# Fitting a nanobody to the KH domain of ribosomal protein uS3

A protein surface that mixes nonpolar side chains, charged groups and exposed backbone poses a difficult chemical problem. A binder gains by covering the nonpolar parts, but every polar group it removes from water needs a new partner. The target here, the KH type-2 domain of small ribosomal subunit protein uS3 from Leptospira borgpetersenii serovar Hardjo-bovis, presented such a mixture across its helices, strands and loops.

Target sequence: IRKFIQSRFSNAGVVKVVIERFPEKINVNLHTAKPGIVIGQKGSNIEAVKKILKTMTEKPVNLNIIEVK

The binder was a nanobody (VHH), whose starting design could not be placed on the target with confidence.

Starting sequence: EVQLVESGGGLVKPGGSLRLSCAASGFTVSSFHMAWFRQAPGKEREFVSAISNDGSIKYADSVKGRFTISRDNAKNSLYLQMNSLRAEDTAVYYCARVDVVYGPIRPSWADYWGQGTLVTVSS

The predicted pose of the binder on its target:
Amino acid sequence: IRKFIQSRFSNAGVVKVVIERFPEKINVNLHTAKPGIVIGQKGSNIEAVKKILKTMTEKPVNLNIIEVK
Amino acid sequence: EVQLVESGGGLVKPGGSLRLSCAASGFTVSSFHMAWFRQAPGKEREFVSAISNDGSIKYADSVKGRFTISRDNAKNSLYLQMNSLRAEDTAVYYCARVDVVYGPIRPSWADYWGQGTLVTVSS
């Protein structure tokens, strides 16, 4: 999971990825300097990422985007 | 099976109040991001309010100070208290489970939708 996110967002200023696993879900906390790039136009980039993460984990995935200055 | 069922809509005069409820099944409301959207006739579905899984709350600028989102974990339900209603608040209101929360929340970020409940604000 972590390597996939780092590879996908290598140009988005992602400085920290925190993954929290729970019995019913997975939280992925993305600390990024460039949240607009992570989200993409009309949210298209983050939508693609959430689909892949659901496939990889076989669980619901919550994505939290935390802006870093 | 995930289900969201909205209730509490109706006809109300300007300045009035309504409380919308959303009963969730198939998942725990407090473990996910939840949101209310609305759609006026002839318009696109728009963000109203959200409560994230950590309890952080967001409102659209048009409803700040008038609407309050909350949840009740014992009843596994989401609520929207709407005060000081205006004609422009007339819409079908939707409960949604969303998997991304940042800035203005987009409808495409929702996994599941309820059927909607109609709120009409008219003299």

Residues are numbered sequentially along each chain, not by an antibody scheme. In each trial, a script edited the best design so far, called the template. All structures and binding effects described here were computed predictions rather than measurements.

## Trial 1: D99W

The edit D99W, in the binder's CDR3, was predicted to impair binding. It exchanged a small acidic side chain for a large aromatic one. Neither version had a reliable position on the target, so contacts could not explain the result. The starting design remained the template.

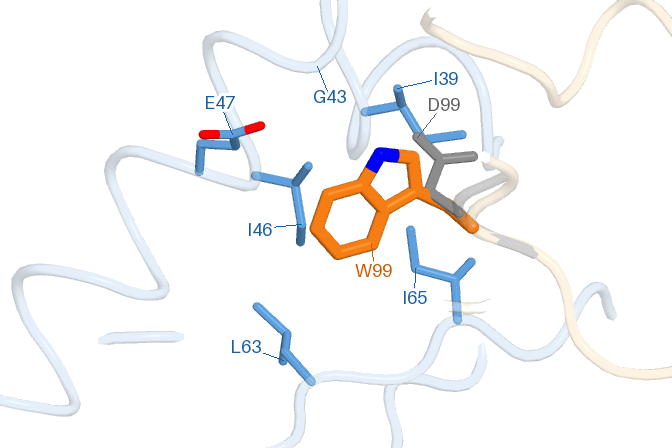
D99W, with the old binder laid onto the new pose, showing the old side chain in gray, the new one in orange and target residues I39, G43, I46, E47, L63 and I65 in blue. The close-ups each come from a single predicted structure, whose polar contacts are dashed; only those that persist from model to model count as bonds in the text.

## Trial 2: W109N

W109N, also in CDR3, was inferior by the score and was discarded. Replacing tryptophan with a small amide removed a broad nonpolar surface, but with the binding mode uncertain before and after, no particular contact could be blamed.

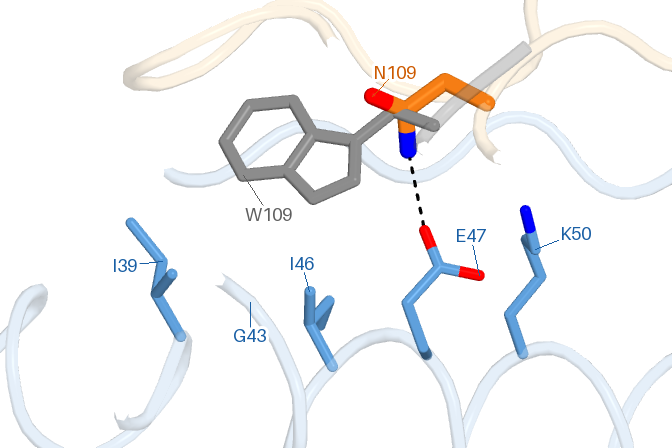
W109N with target residues I39, G43, I46, E47 and K50.

## Trial 3: H33Y/V101W

Together, H33Y in CDR1 and V101W in CDR3 were predicted to improve binding greatly. The nanobody now took up a well-defined position. Its Y33 rested against target N62, while its W101 lay against target N64 and formed backbone-to-backbone hydrogen bonds with target L63 and I65.

Such bonds are the way one strand pairs with the edge of another. They do not require tryptophan, so the larger aromatic side chains may have helped by covering the strand and steadying the pairing. Neither edit could be credited alone, and both entered the template.

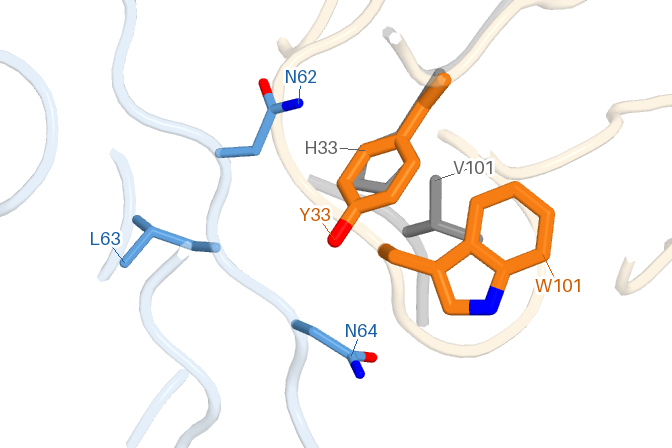
H33Y/V101W with target residues N62, L63 and N64.

## Trial 4: T28H

T28H, in CDR1, left predicted binding essentially unchanged. Like threonine, histidine hydrogen-bonded to the target's loop residue E24 through both backbone and side chain, and it also pressed against that residue. Elsewhere, binder S108 lost its hydrogen bond to target E47. These changes either offset each other or mattered little, and the template kept T28.

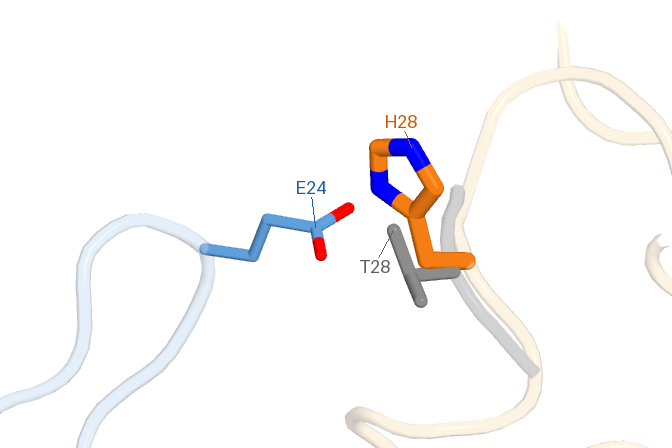
T28H with target residue E24.

## Trial 5: T28S

The smaller replacement T28S was about level with the template by the score. Serine only grazed target E24 and gave up threonine's hydrogen bonds, which suggested that they contributed little. Near solvent, water can often replace such bonds at small cost. The edit was not adopted.

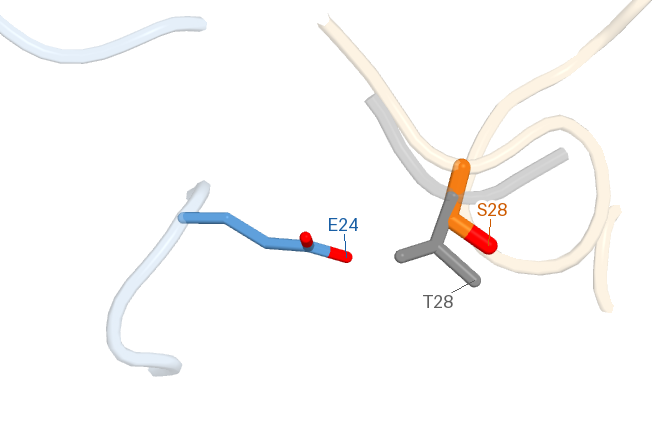
T28S with target residue E24.

## Trial 6: F27E/R97G

Combining F27E in CDR1 with R97G in CDR3 was predicted to weaken binding severely. Binder F27 had brushed target E24, and glutamate now put a like charge beside it. Binder R97 had lightly touched target P60, whereas glycine made no lasting contact.

The binder's T28 and F32 also lost their contacts with target E24. New interactions of binder S31, Y33 and D111, with target N62, L63 and K50 respectively, did not compensate. Charge repulsion was a plausible cause, as was a loosening of the CDR3 base by glycine, but the trial could not separate them. Both edits were dropped.

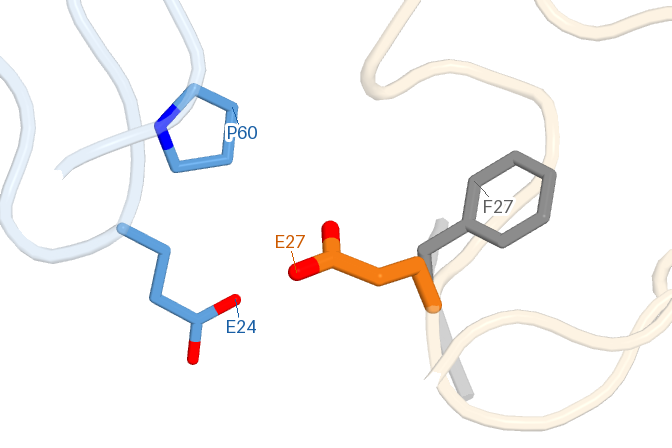
F27E with target residues E24 and P60.

## Trial 7: F32L

With F32L in CDR1, the design was inferior by the score. Phenylalanine had spread across target E24, K25 and P60, of which leucine reached only K25. Binder S31 gained contact with that lysine, while binder T28 lost its hydrogen bonds to target E24. The flat ring probably spanned this meeting of loops and strand better than a branched side chain could, and F32 stayed.

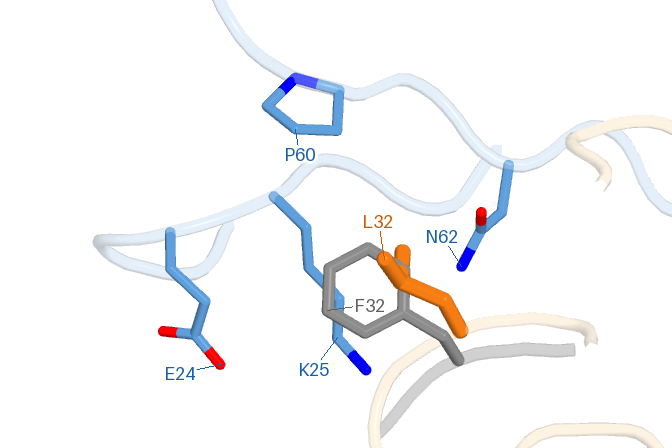
F32L with target residues E24, K25, P60 and N62.

## Trial 8: T28H/W109R

T28H in CDR1, paired with W109R in CDR3, was predicted to impair binding. Binder H28 engaged target E24 as it had before. Binder W109 had covered I39 and I46 on the target's helical surface, but arginine only skimmed I39, E47 and K50. Contacts from binder R106 to target K42 and from binder S108 to target E47 also disappeared.

Because T28H alone had been neutral, W109R was the likely cause. A flexible, charged side chain is a poor cover for isoleucines, a reading consistent with the earlier result for polar asparagine. The template was unchanged.

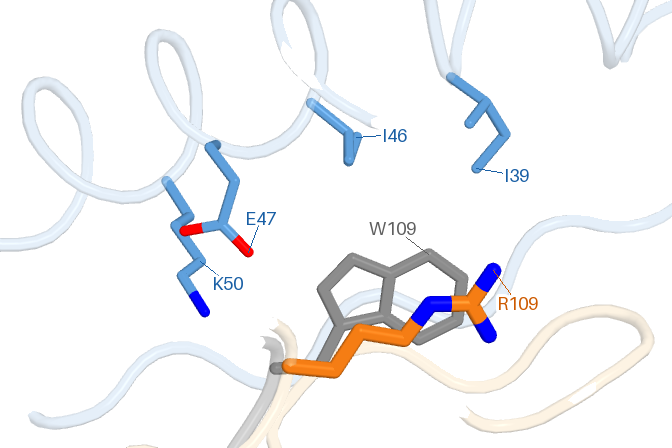
W109R with target residues I39, I46, E47 and K50.

## Trial 9: Y102F

Y102F, in CDR3, made no appreciable difference to predicted binding. Both rings sat against the nonpolar target residues P35, I39 and I65, so the tyrosine hydroxyl appeared dispensable. The template retained Y102.

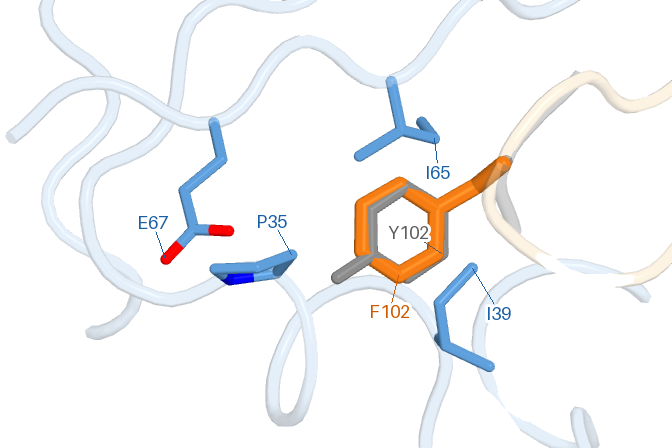
Y102F with target residues P35, I39, I65 and E67.

## Trial 10: V100N/S108D

The CDR3 edits V100N/S108D were far inferior by the score, and the nanobody could no longer be placed reliably. Binder V100 had nestled against target I46, K50 and L63. Binder S108 had touched and hydrogen-bonded to target E47, with a further backbone hydrogen bond to target K50.

Asparagine would bring a polar amide into largely nonpolar surroundings, and aspartate would bring negative charge toward a glutamate. Either or both could have disrupted the interface. Neither was kept.

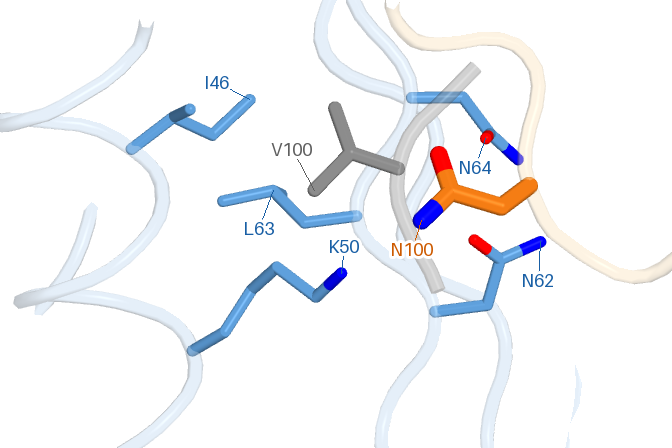
V100N with target residues I46, K50, N62, L63 and N64.

## Trial 11: N53D

N53D, in CDR2, was predicted to strengthen binding. Asparagine had made only glancing contact with the target's strand residues K25 and N27. Aspartate formed a salt bridge with the former and a hydrogen bond with the latter. Since the two side chains are nearly the same shape, the gain probably came from placing a complementary charge beside the lysine. D53 joined the template.

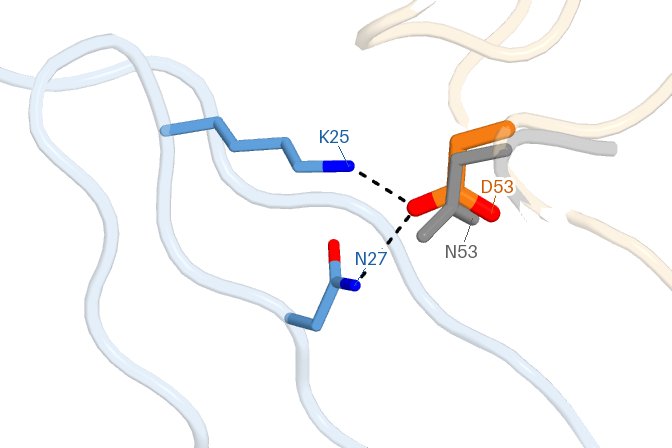
N53D with target residues K25 and N27.

## Trial 12: Y102W

Predicted binding was about the same after Y102W in CDR3. Tryptophan preserved the contacts with target P35, I39 and I65 and extended to E67, without evident benefit. All three aromatic residues tried here seemed to cover the patch adequately, and tyrosine stayed.

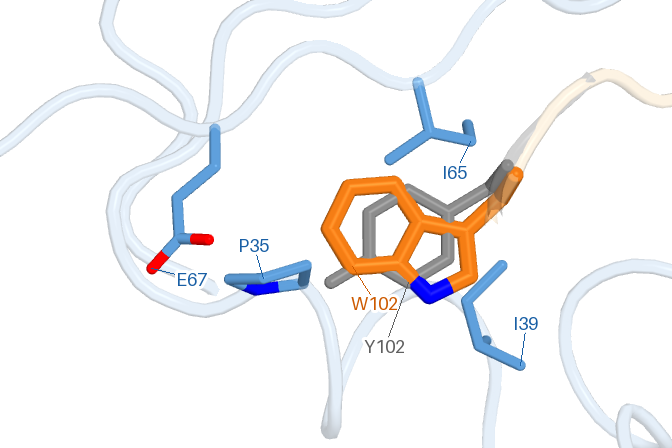
Y102W with target residues P35, I39, I65 and E67.

## Trial 13: D54S

D54S, in CDR2, was neutral by the score and was not carried forward. Neither side chain engaged the target consistently, so this charge, unlike that of neighboring D53, had no steady partner to lose. A hydrogen bond from binder T28 to target E24 vanished, again at no apparent cost.

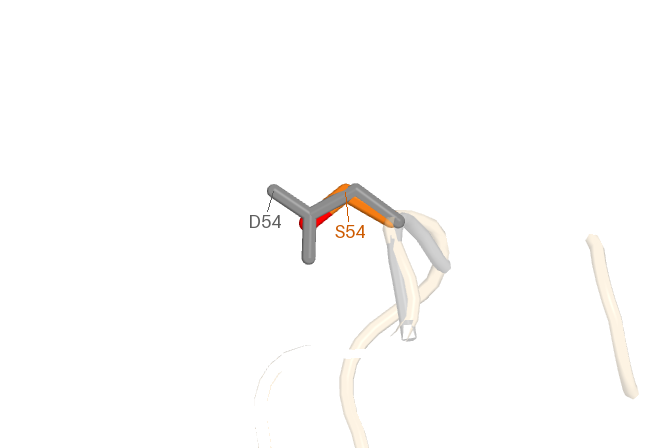
D54S, with no target residue near enough to be drawn.

## Trial 14: D99W

Applied to the current template, the CDR3 edit D99W was predicted to improve binding. Aspartate had leaned on target K50 and formed salt bridges with target K50 and K54. Tryptophan surrendered those bridges, kept the backbone pairing with target L63, and lay across I46, K50 and L63.

Elsewhere, binder D111 gained a salt bridge with target K50, and binder S31 settled against target E24. The binder lost hydrogen bonds from T28 to target E24 and from S108 to target E47, along with the contact of its R106 with target K42.

Burial of nonpolar surface between helix and strand probably outweighed these losses, especially as the lysine found another acidic partner. The same edit had been unfavorable in the starting design, which suggested that it paid off only once other residues had established the binding mode. W99 entered the template.

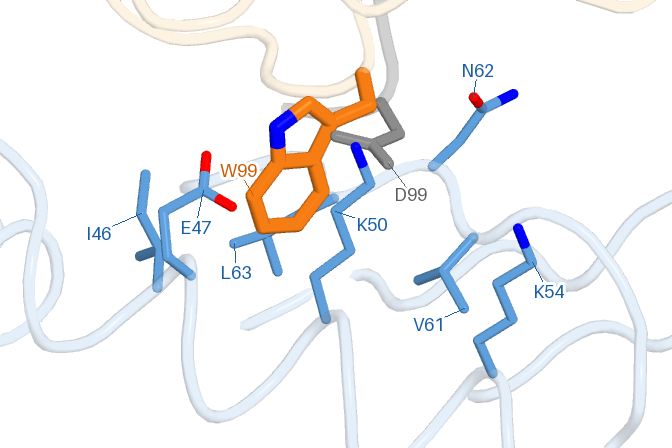
D99W with target residues I46, E47, K50, K54, V61, N62 and L63.

## Trial 15: V100L

V100L, in CDR3, was predicted to weaken binding sharply. Valine made only light contact with target I46, L63 and I65 in this template, yet leucine left the binding mode uncertain. Those contacts alone did not explain so large an effect. Valine's compact, beta-branched shape may have supported the extended backbone between binder W99 and W101, something neither leucine nor asparagine would reproduce. V100 was retained.

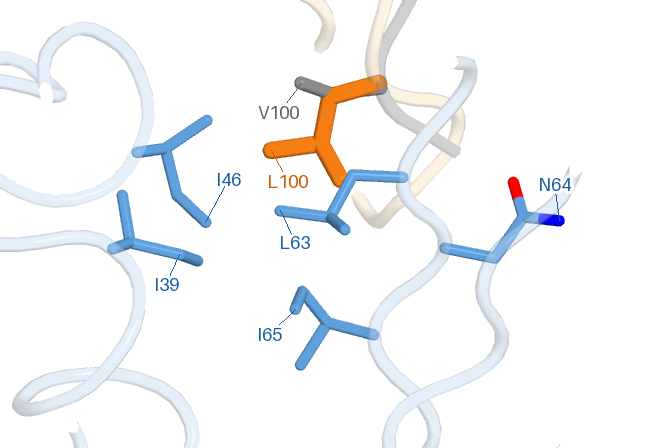
V100L with target residues I39, I46, L63, N64 and I65.

## Trial 16: R97Q

R97Q, at the base of CDR3, had little effect on predicted binding and was not adopted. Glutamine lost arginine's faint contact with target P60 and established no other. This tolerance pointed toward F27E as the problem in F27E/R97G, although glycine could have disturbed the loop in a way that glutamine did not.

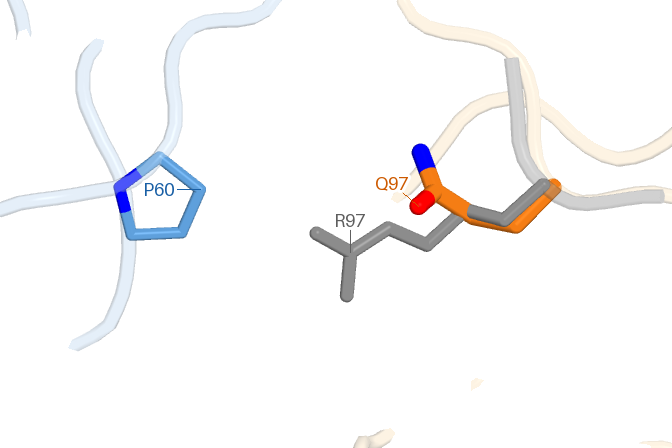
R97Q with target residue P60.

## The final design: H33Y/N53D/D99W/V101W

The best design overall was the template from trial 14. It was far superior to the starting design by the score, and its interface was predicted with confidence.

Final sequence: EVQLVESGGGLVKPGGSLRLSCAASGFTVSSFYMAWFRQAPGKEREFVSAISDDGSIKYADSVKGRFTISRDNAKNSLYLQMNSLRAEDTAVYYCARVWVWYGPIRPSWADYWGQGTLVTVSS

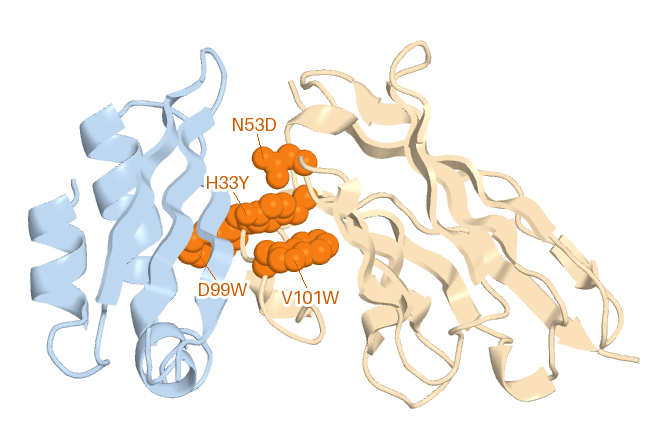
The whole final complex, with the target in pale blue, the binder in pale orange and the side chains that differ from the start as orange spheres.

## What this target wants from a binder

The predictions favored a CDR3 that paired its backbone with the target strand at L63 and I65 and covered the adjacent surface with aromatic rings. Binder W99 and W101 supplied the pairing, with compact V100 between them. Binder W109 covered target I39 and I46, while tyrosine, phenylalanine or tryptophan at binder position 102 served against target P35, I39 and I65.

Around this core, the favored design placed aromatic F32 against target E24, K25 and P60, and Y33 against target N62 and L63, with small, polar S31 adding hydrogen bonds. Its acidic D53 and D111 met target K25 and K50, respectively. Binder positions 28, 54 and 97 tolerated the single edits tried.

The predictions argued against leucine at binder positions 32 and 100, and against polar or charged replacements for W109. Less certainly, because the evidence came from paired edits, they also disfavored a polar residue at binder position 100 and acidic residues at binder positions 27 and 108, near the target's E24 and E47.